Engineer: The site on this target, the flagellar export chaperone FliS from Kistimonas, is a helical surface where greasy side chains lie beside both acidic and basic ones. A binder has to bury the oily part without stranding the charges. The binder is an antibody Fv, with residues counted sequentially along each chain. Here are the starting sequences.

Target, FliS: MAYSMGSQNKPVAEGYGNTLRHRSMAANQGERLVLVYTTLVNQLMQAQGYMERHMWAAKGETVGRCLDIFTCLQSSLDHDRGGSIAGNLDELYRYCMLRLLQASRSNEPAIIAEIVHLVKTLKSAWDEIV
Starting heavy and light chains: VH: QVQLQQSDAELVKPGASVKISCKASGYDFSVAIIHWVKQKPEQGLEWIGYIWELLGLIKYNEKFKGKATLTADKSSSTAYMQLNSLTSEDSAVYFCKMPSYPYWGQGTTLTVSS VL: DIVMTQSQKFMSTSLGNRVSVTCKASQNIGGYLAWFQQKPGQSPKTLIYSASSRYSGVPDRFTGSGSGTDFTLTINNVQSEDLAEYFCQQDYSHPYTFGGGTKLEIK

This is the structural model for those sequences.
Amino acid sequence: MAYSMGSQNKPVAEGYGNTLRHRSMAANQGERLVLVYTTLVNQLMQAQGYMERHMWAAKGETVGRCLDIFTCLQSSLDHDRGGSIAGNLDELYRYCMLRLLQASRSNEPAIIAEIVHLVKTLKSAWDEIV
Amino acid sequence: QVQLQQSDAELVKPGASVKISCKASGYDFSVAIIHWVKQKPEQGLEWIGYIWELLGLIKYNEKFKGKATLTADKSSSTAYMQLNSLTSEDSAVYFCKMPSYPYWGQGTTLTVSS
Amino acid sequence: DIVMTQSQKFMSTSLGNRVSVTCKASQNIGGYLAWFQQKPGQSPKTLIYSASSRYSGVPDRFTGSGSGTDFTLTINNVQSEDLAEYFCQQDYSHPYTFGGGTKLEIK
């Protein structure tokens, strides 16, 4: 699992007995995760814009989509293979969802900025996670 | 509310090492990402790297690998940057910051003088 | 590395005028751009994040615009306290890089 494998020195090495197909699938999962983070950042930035322009219906719909994406990321964690890193990612996703709900309730785009920067850092770090 | 307090200015000799601290308060350090930035008057701003303690992630600008070492102490909510093998080129103001927080640390002036 | 270019190092203006500080990225960075203000002798302060979003406490006369490769910080009704250097930074990919800065002087 992609950031299960971004976990801690554990093994992408588990895949070393794998066929070429399995290595390709691991790379594809990494690319998919980067695409998910990219989509999430774009949706969060869109929610910022809707909030600033007082487009409340569009903001609510976009926030809802961001929450769905975070829930999906959270549910796809492999705690058995990911160990403490999976637990820490779960904590991070939960933190982001709680802050997003707060930002939406209070219409404070600065709180979305915090979340955007956390997810941007996850996105940028994916290609370099060991 | 959120504050980044850096250690005091340093005057050191070439070849020495220095460790600059950045204490975060008013924010959950366990989710904090601490970036470090170098500023020289004529050379502008350079990103050194960041540490994200929660995920065990440390990223360096390639230019600063071997020069800078980033660490953190969760129990004291403090990030550290150690600079090694100092030369006059390392004389600068060094800032810590969190990405989305609008105010930076106050800066730590490092003077490397023979 | 993504090169961030602020083509004007110095700009001079009068109180009440409108000025635009430009920043160009060497590749498409979407909206992954921030603007910073640094007054003499002070640490930087972030004005704009995500290309166009102001932080709380930043006057409305500061506006950010642009996406992709071309970005602008516009200061309307320039005030004496706007005497500062203005930097852009991309946070699209590592290493994060800054523009060279634009010093705003008030005549």

What should a reader keep in mind?

Analyst: That structures and binding effects alike are computed, not measured, and may be mistaken. Each step is compared with the baseline, the best design so far. In the starting model, the heavy chain covers most of the oily surface, while the light chain reaches a lysine and a neighbouring polar patch.

Engineer: The first step carries two light-chain mutations, R54K and D91Q. Arg54, in CDR-L2, only brushes target Glu52; Asp91, in CDR-L3, forms a salt bridge with target Lys120. Does the variant represent an improvement in binding to the target?

Analyst: No, a large regression is predicted, so the baseline stands. The model finds no dependable placement for either new side chain. Gln91 is neutral and cannot keep the salt bridge, which probably matters, though the pair was not separated.

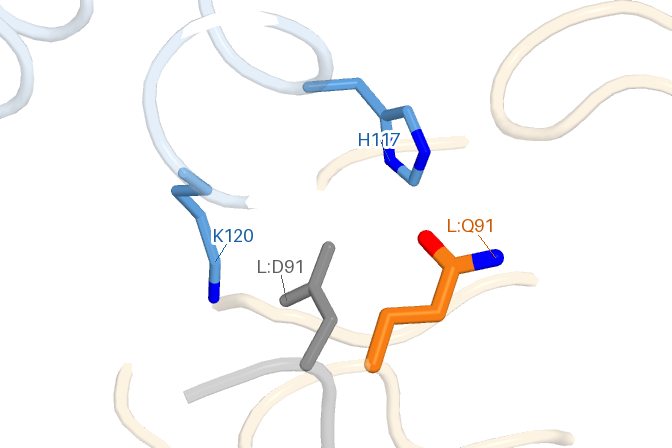
Light-chain D91Q near target His117 and Lys120, with the old side chain gray, the new one orange and the target blue. In every panel, a dashed line is a polar contact in that particular model; a bond that most other predictions lack is treated as absent in the text.

Engineer: Now three mutations in CDR-H1 of the heavy chain: Y27N, V31L and I33N. Tyr27 hydrogen-bonds to target Glu114 and packs against it, Val31 packs on Tyr95, and Ile33 packs on Leu118 and Thr121. How would you characterise the impact on the bound state?

Analyst: The bound state is predicted to be strongly destabilised, and the baseline is kept. No trustworthy contacts emerge for the three new residues. Asparagine at 33 puts a polar group against a leucine, a likely part of the problem, but the three changes are not isolated.

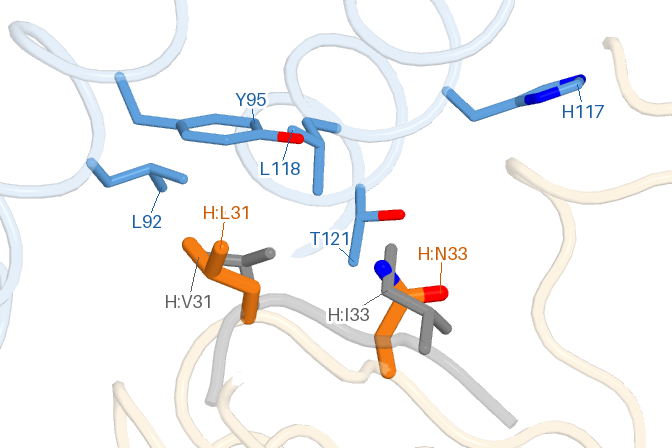
Heavy-chain V31L and I33N beside target Leu92, Tyr95, His117, Leu118 and Thr121.

Engineer: In CDR-H2, the step combines heavy W52H and L57I. Trp52 spans target Leu92, Leu118, Thr121 and Leu122; Leu57 makes slight contact with Ala125. What verdict would you give the pair for binding the target?

Analyst: Unfavourable; binding is expected to go down sharply. The baseline does not change, and the predicted complex loses its definition. Histidine is smaller and more polar than tryptophan, so it probably covers those leucines less well. What L57I adds is unknown.

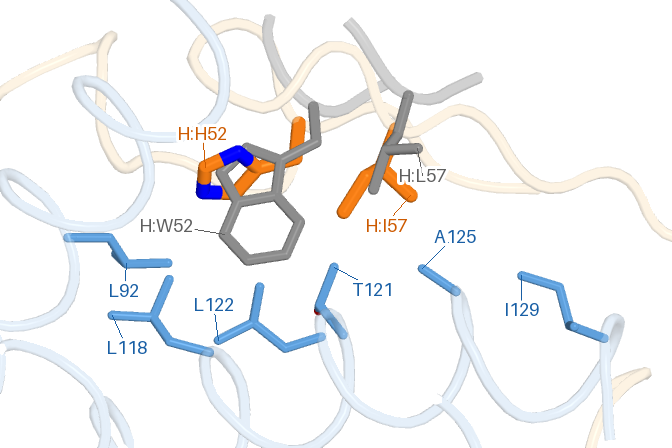
Heavy-chain W52H and L57I, with target Leu92, Leu118, Thr121, Leu122, Ala125 and Ile129 drawn.

Engineer: Back in CDR-H1, both mutations keep an oily side chain: heavy V31I and I33M. The old Val31 packs on target Tyr95, and Ile33 on Leu118 and Thr121. How would you describe the impact on binding?

Analyst: Negative, most likely, and by a wide margin in the prediction. The baseline stays, with no reliable contacts to report for Ile31 or Met33. Oiliness is preserved, so the loss may reflect shape or size, but the contacts cannot show which residue is responsible.

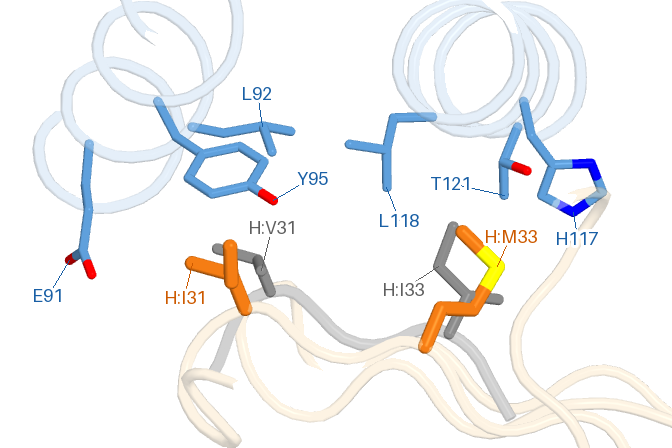
Heavy-chain V31I and I33M near target Glu91, Leu92, Tyr95, His117, Leu118 and Thr121.

Engineer: The light chain now takes Y32V in CDR-L1 and Y49I in the framework. Tyr32 packs on target Lys120, and Tyr49 on Gln48 and Ala113. Does this variant represent an improvement in binding?

Analyst: No, the prediction is a large regression, leaving the baseline in place. Neither replacement has a well-defined position at the target. Two aromatic rings disappear together, and valine offers Lys120 less surface than tyrosine does. That may contribute, but the step cannot divide the blame.

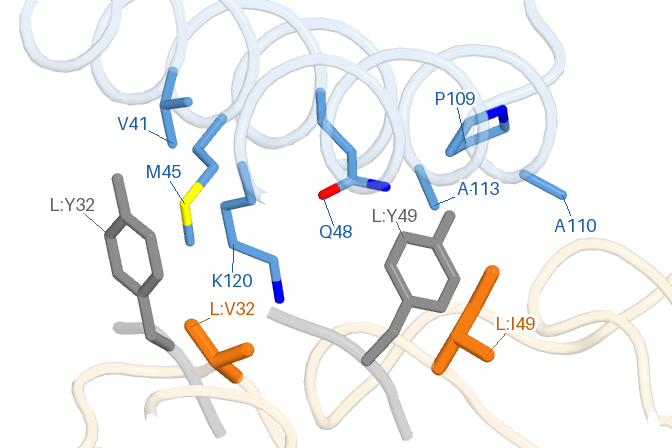
Light-chain Y32V and Y49I around target Val41, Met45, Gln48, Pro109, Ala110, Ala113 and Lys120.

Engineer: Three mutations follow: heavy W52F, heavy Y101T and light Y32E. Trp52 packs on target Leu92, Leu118, Thr121 and Leu122. Tyr101, in CDR-H3, has no lasting target contact, and light Tyr32 packs on Lys120. What is the impact on the bound state?

Analyst: It is predicted to be greatly destabilised, so none of the three is carried forward. The model cannot settle how this variant binds. Phenylalanine is still aromatic but smaller than tryptophan, which could leave the leucines less covered. Glutamate's charge should suit Lys120, yet it does not rescue the combination.

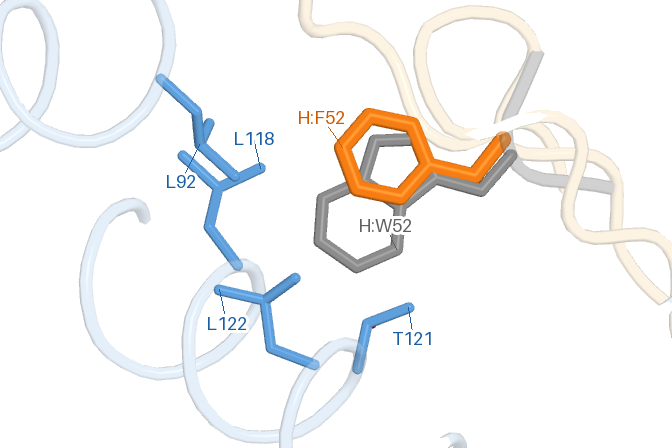
Heavy-chain W52F beside target Leu92, Leu118, Thr121 and Leu122.

Engineer: Next, heavy I33Y and Y50F. Ile33 packs on target Leu118 and Thr121, while Tyr50, in CDR-H2, packs on Thr121. What verdict would you give this step?

Analyst: Unfavourable; binding is predicted to go down, plainly but less drastically than in the earlier steps. The baseline remains. Here the pose holds: Tyr33 keeps its old contacts, adds packing on His117 and hydrogen-bonds to that residue's backbone. Phe50 still packs on Thr121. Light Tyr96 gains a hydrogen bond to Ser124, but light Tyr49 loses its packing on Gln48. These contacts do not clearly explain the drop.

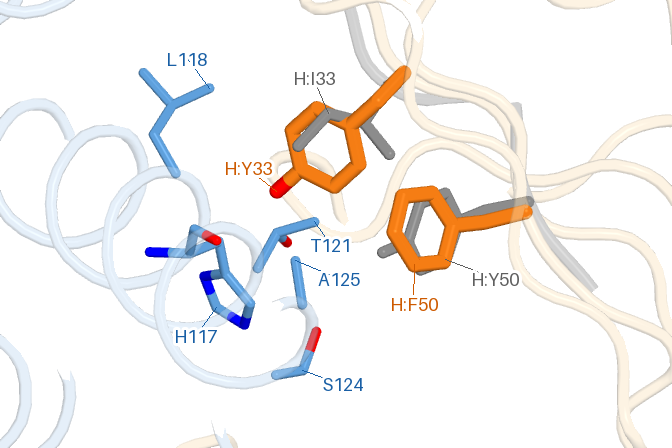
Heavy-chain I33Y and Y50F with target His117, Leu118, Thr121, Ser124 and Ala125.

Engineer: This step pairs heavy S100R in CDR-H3 with light R54S in CDR-L2. Ser100 packs on target Glu114, and Arg54 just grazes Glu52. How would you describe the impact on binding?

Analyst: Negative, most likely, with a large predicted loss, so the baseline is unchanged. The new contacts cannot be read with confidence. Arginine's charge should attract Glu114, so charge alone does not account for the result; its bulk may be hard to fit where serine sat. R54S could also contribute.

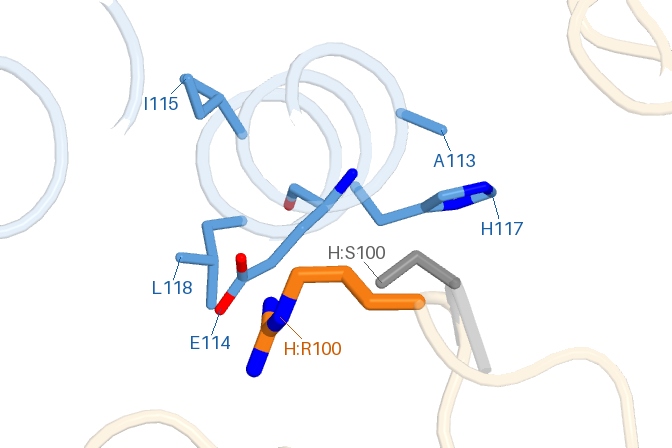
Heavy-chain S100R laid onto the earlier design's pose, with target Ala113, Glu114, Ile115, His117 and Leu118 drawn.

Engineer: Position 33 changes again, with heavy I33K alongside light Y92L. Ile33 packs on target Leu118 and Thr121; Tyr92, in CDR-L3, has no steady contact. Is this an improvement in binding?

Analyst: No, a severe regression is predicted. The baseline keeps Ile33 and Tyr92, as the variant yields no convincing bound arrangement. Placing lysine's positive charge against an oily leucine is probably costly, although Y92L was changed at the same time.

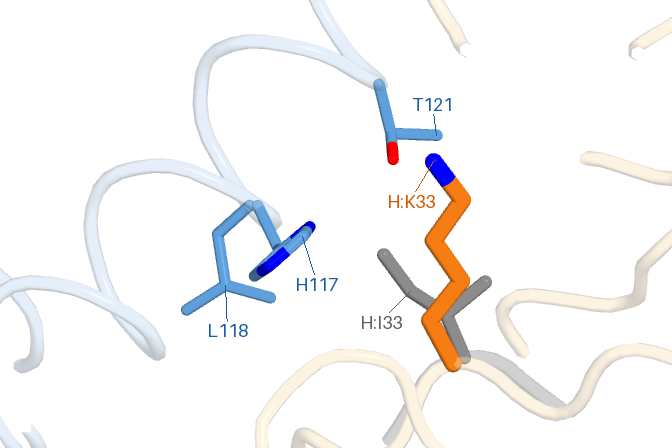
Heavy-chain I33K laid onto the earlier design's pose, near target His117, Leu118 and Thr121.

Engineer: Now heavy P99T in CDR-H3 and light S93R in CDR-L3. Pro99 packs on target His117; Ser93 makes no steady contact. How would you characterise the impact on the bound state?

Analyst: The bound state is predicted to be essentially unaltered, and the baseline is retained. Thr99 still packs on His117, and Arg93 finds no steady partner. With the contacts so little changed, a flat result is plausible.

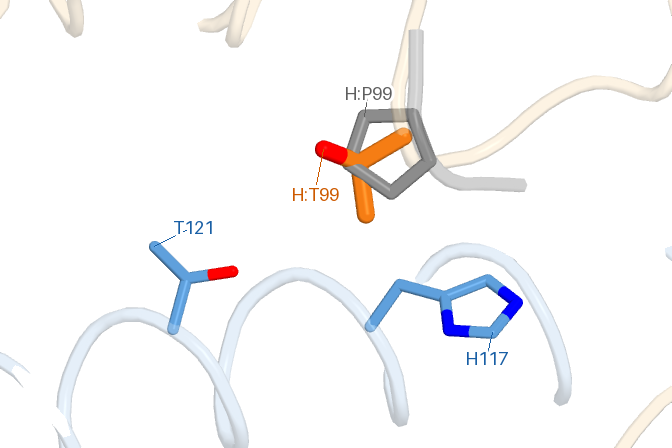
Heavy-chain P99T near target His117 and Thr121.

Engineer: In the next pair, heavy L55D changes CDR-H2 and light H94W changes CDR-L3. Leu55 packs on target Asn88 and Leu89, while His94 lightly touches Ser124 and Glu128. What is your verdict for binding?

Analyst: Unfavourable; the model expects binding to fall steeply. The baseline stays, and the new contacts are too uncertain to describe. Aspartate brings a negative charge to a spot where leucine met leucine, a likely penalty. H94W could share the blame.

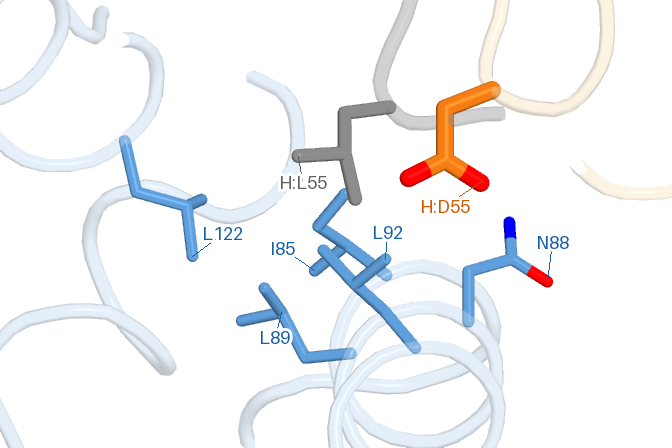
Heavy-chain L55D laid onto the earlier design's pose, with target Ile85, Asn88, Leu89, Leu92 and Leu122 drawn.

Engineer: Two light-chain positions return together, as Y32F and D91S. Tyr32 packs on target Lys120, and Asp91 forms a salt bridge with the same lysine. How would you describe the impact on binding?

Analyst: Negative, most likely, and strongly so by prediction; neither mutation enters the baseline. The bound arrangement is again unresolved. Serine has no charge to pair with Lys120, which fits the loss. Phe32 keeps the ring but drops the hydroxyl, and its separate effect is unknown.

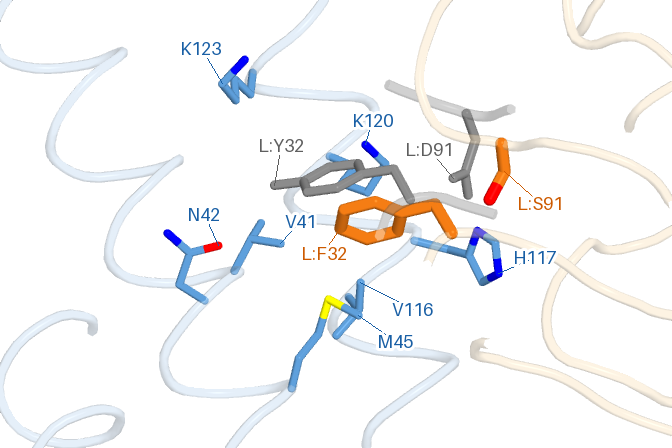
Light-chain Y32F and D91S near target Val41, Asn42, Met45, Val116, His117, Lys120 and Lys123.

Engineer: Then come heavy Y101L and light Y49V. Tyr101 has no steady target contact; Tyr49 packs on target Gln48 and Ala113. Does the variant represent an improvement in binding to the target?

Analyst: Yes, a plain improvement is predicted, and both mutations join the baseline. Val49 now packs on Ala110 and Ala113, while Leu101 still lacks a steady contact. Elsewhere, heavy Tyr27 trades its packing on Glu114 for a hydrogen bond to Tyr95, heavy Ser30 hydrogen-bonds to Glu91, and heavy Leu57 packs on Ala125. Light Ser50 loses Met45. A small oily valine suits the alanines, but the gain belongs to the pair.

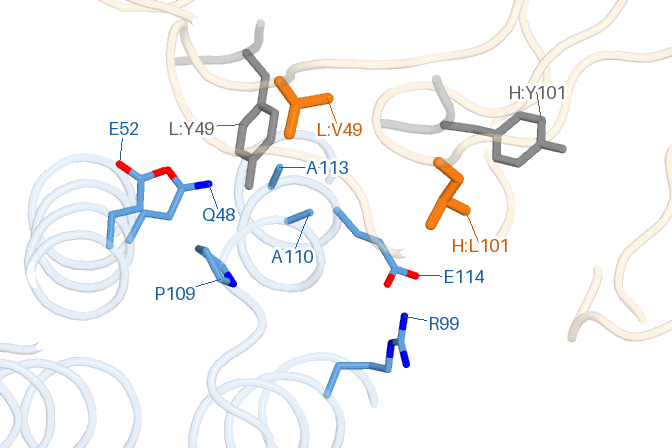
Light-chain Y49V and heavy-chain Y101L around target Gln48, Glu52, Arg99, Pro109, Ala110, Ala113 and Glu114.

Engineer: On that new baseline, the step makes heavy P99Y and light S53T. Pro99 packs on target His117. Ser53, in CDR-L2, hydrogen-bonds to Gln48 and Glu52 and packs on Pro109. How is the bound state affected?

Analyst: It is predicted to be stabilised by a large margin, and both mutations are carried forward. Tyr99 still packs on His117. Thr53 keeps both hydrogen bonds and the Pro109 contact, adding packing on Glu52 and Ala110. Threonine's extra methyl group, with the hydroxyl retained, plausibly helps; the share due to Tyr99 is not isolated.

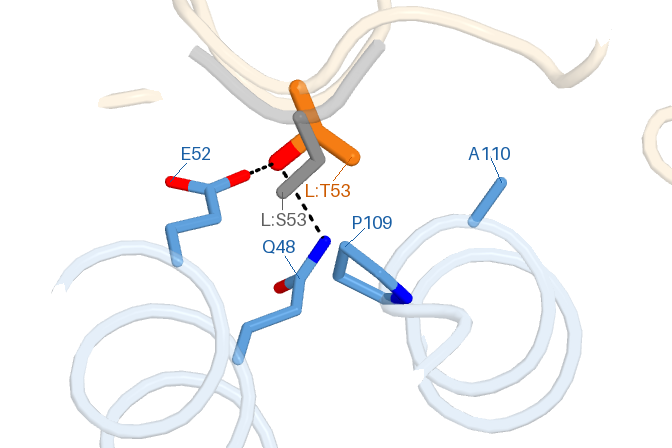
Light-chain S53T beside target Gln48, Glu52, Pro109 and Ala110.

Engineer: From there, three light-chain mutations: Y32Q, T53I and R54E. Tyr32 now packs on target Val41, Met45 and Lys120. Thr53 has the contacts you just described, and Arg54 lightly touches Ala110. What verdict would you give?

Analyst: Unfavourable; binding is predicted to drop heavily, so the baseline keeps Tyr32, Thr53 and Arg54. The model gives no firm placement for the replacements. Isoleucine cannot make the hydrogen bonds of threonine's side chain, a probable cost, but the other two mutations may matter as much.

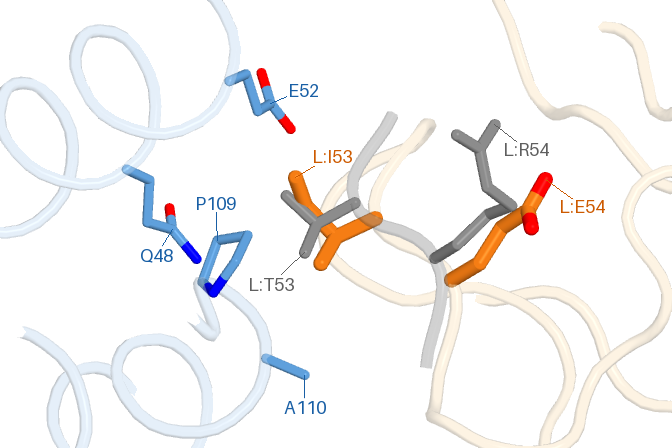
Light-chain T53I and R54E near target Gln48, Glu52, Pro109 and Ala110.

Engineer: The following step joins heavy D28N, heavy S100G and light H94Y. Asp28, in CDR-H1, has no steady contact, Ser100 packs on target Glu114, and His94 only skims Ser124. How would you describe the impact on binding?

Analyst: Positive, most likely: a plain gain is predicted, and all three enter the baseline. Tyr94 hydrogen-bonds to Ser124 and packs on it. Asn28 lightly meets Glu91, and Gly100 lightly meets Glu114 and His117. Heavy Tyr99 gains a hydrogen bond to Lys120, and light Asp91 gains one to His117. Heavy His35 loses its hydrogen bond to His117, and light Val49 its packing on Ala113. Tyr94's larger, polar-tipped ring may help, though the credit is shared.

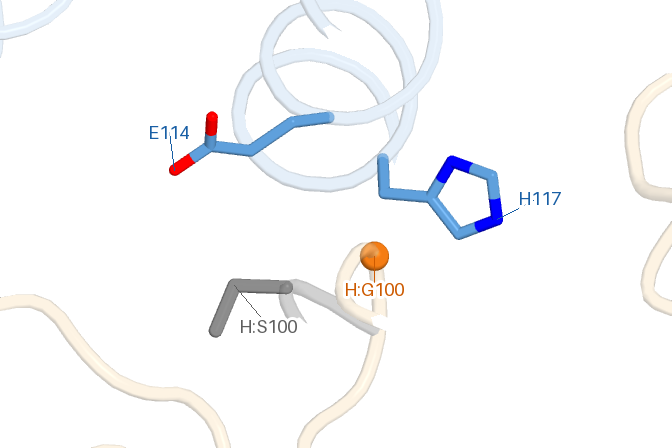
Heavy-chain S100G near target Glu114 and His117, with the old binder laid onto the new pose.

Engineer: Which design is the overall best?

Analyst: This last one, predicted to bind far better than the start. It carries heavy D28N, P99Y, S100G and Y101L, with light Y49V, S53T and H94Y.

Final heavy and light chains: VH: QVQLQQSDAELVKPGASVKISCKASGYNFSVAIIHWVKQKPEQGLEWIGYIWELLGLIKYNEKFKGKATLTADKSSSTAYMQLNSLTSEDSAVYFCKMYGLPYWGQGTTLTVSS VL: DIVMTQSQKFMSTSLGNRVSVTCKASQNIGGYLAWFQQKPGQSPKTLIVSASTRYSGVPDRFTGSGSGTDFTLTINNVQSEDLAEYFCQQDYSYPYTFGGGTKLEIK

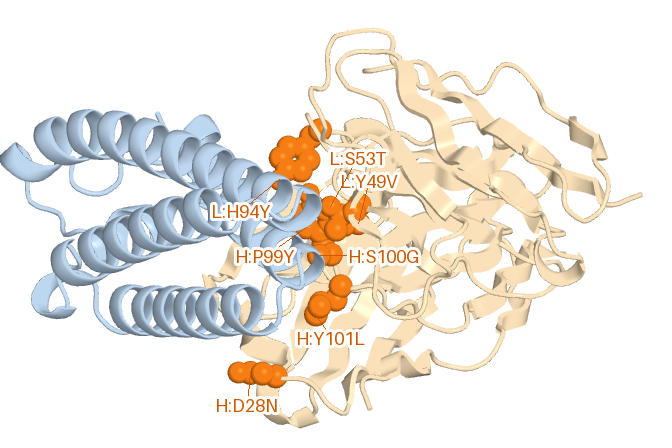
The whole final complex, with the target pale blue, the binder pale orange and the side chains that differ from the start shown as orange spheres.

Engineer: So what does this target want from a binder?

Analyst: On the heavy chain, the predictions favor an oily core. Trp52 covers target Leu92, Leu118, Thr121 and Leu122, and both smaller aromatic or polar replacements sit in losing steps. Ile33 meets Leu118 and Thr121; asparagine, methionine, tyrosine and lysine all accompany losses there, though never alone. Leu55 suits Asn88 and Leu89, where an acid looks risky. Val31 is best left alone, since even its close relatives appear only in losing combinations.

Engineer: And around the charges?

Analyst: Keep an acid at light position 91 to pair with target Lys120; both neutral substitutes accompany large losses. Keep light Tyr32 against Met45 and Lys120, as none of its four replacements is in a successful step. On the heavy chain, Lys59 pairs with Glu128 and Tyr27 hydrogen-bonds to Tyr95 and Glu114. At heavy position 100, small residues are tolerated, while arginine is doubtful.

Engineer: Where is there room to improve?

Analyst: At the edges. Light position 53 favors a small side chain with a hydroxyl, facing Gln48 and Glu52. Tyrosine at light 94 and heavy 99 comes with gains, meeting Ser124 in one case and His117 and Lys120 in the other. Light position 49 accepts valine beside Ala110; isoleucine remains unresolved because it was tried only with Y32V. Light Arg54 is also open, since each replacement came with other changes. The broad advice is to protect the oily core and the lysine salt bridge, then look for gains at the polar rim.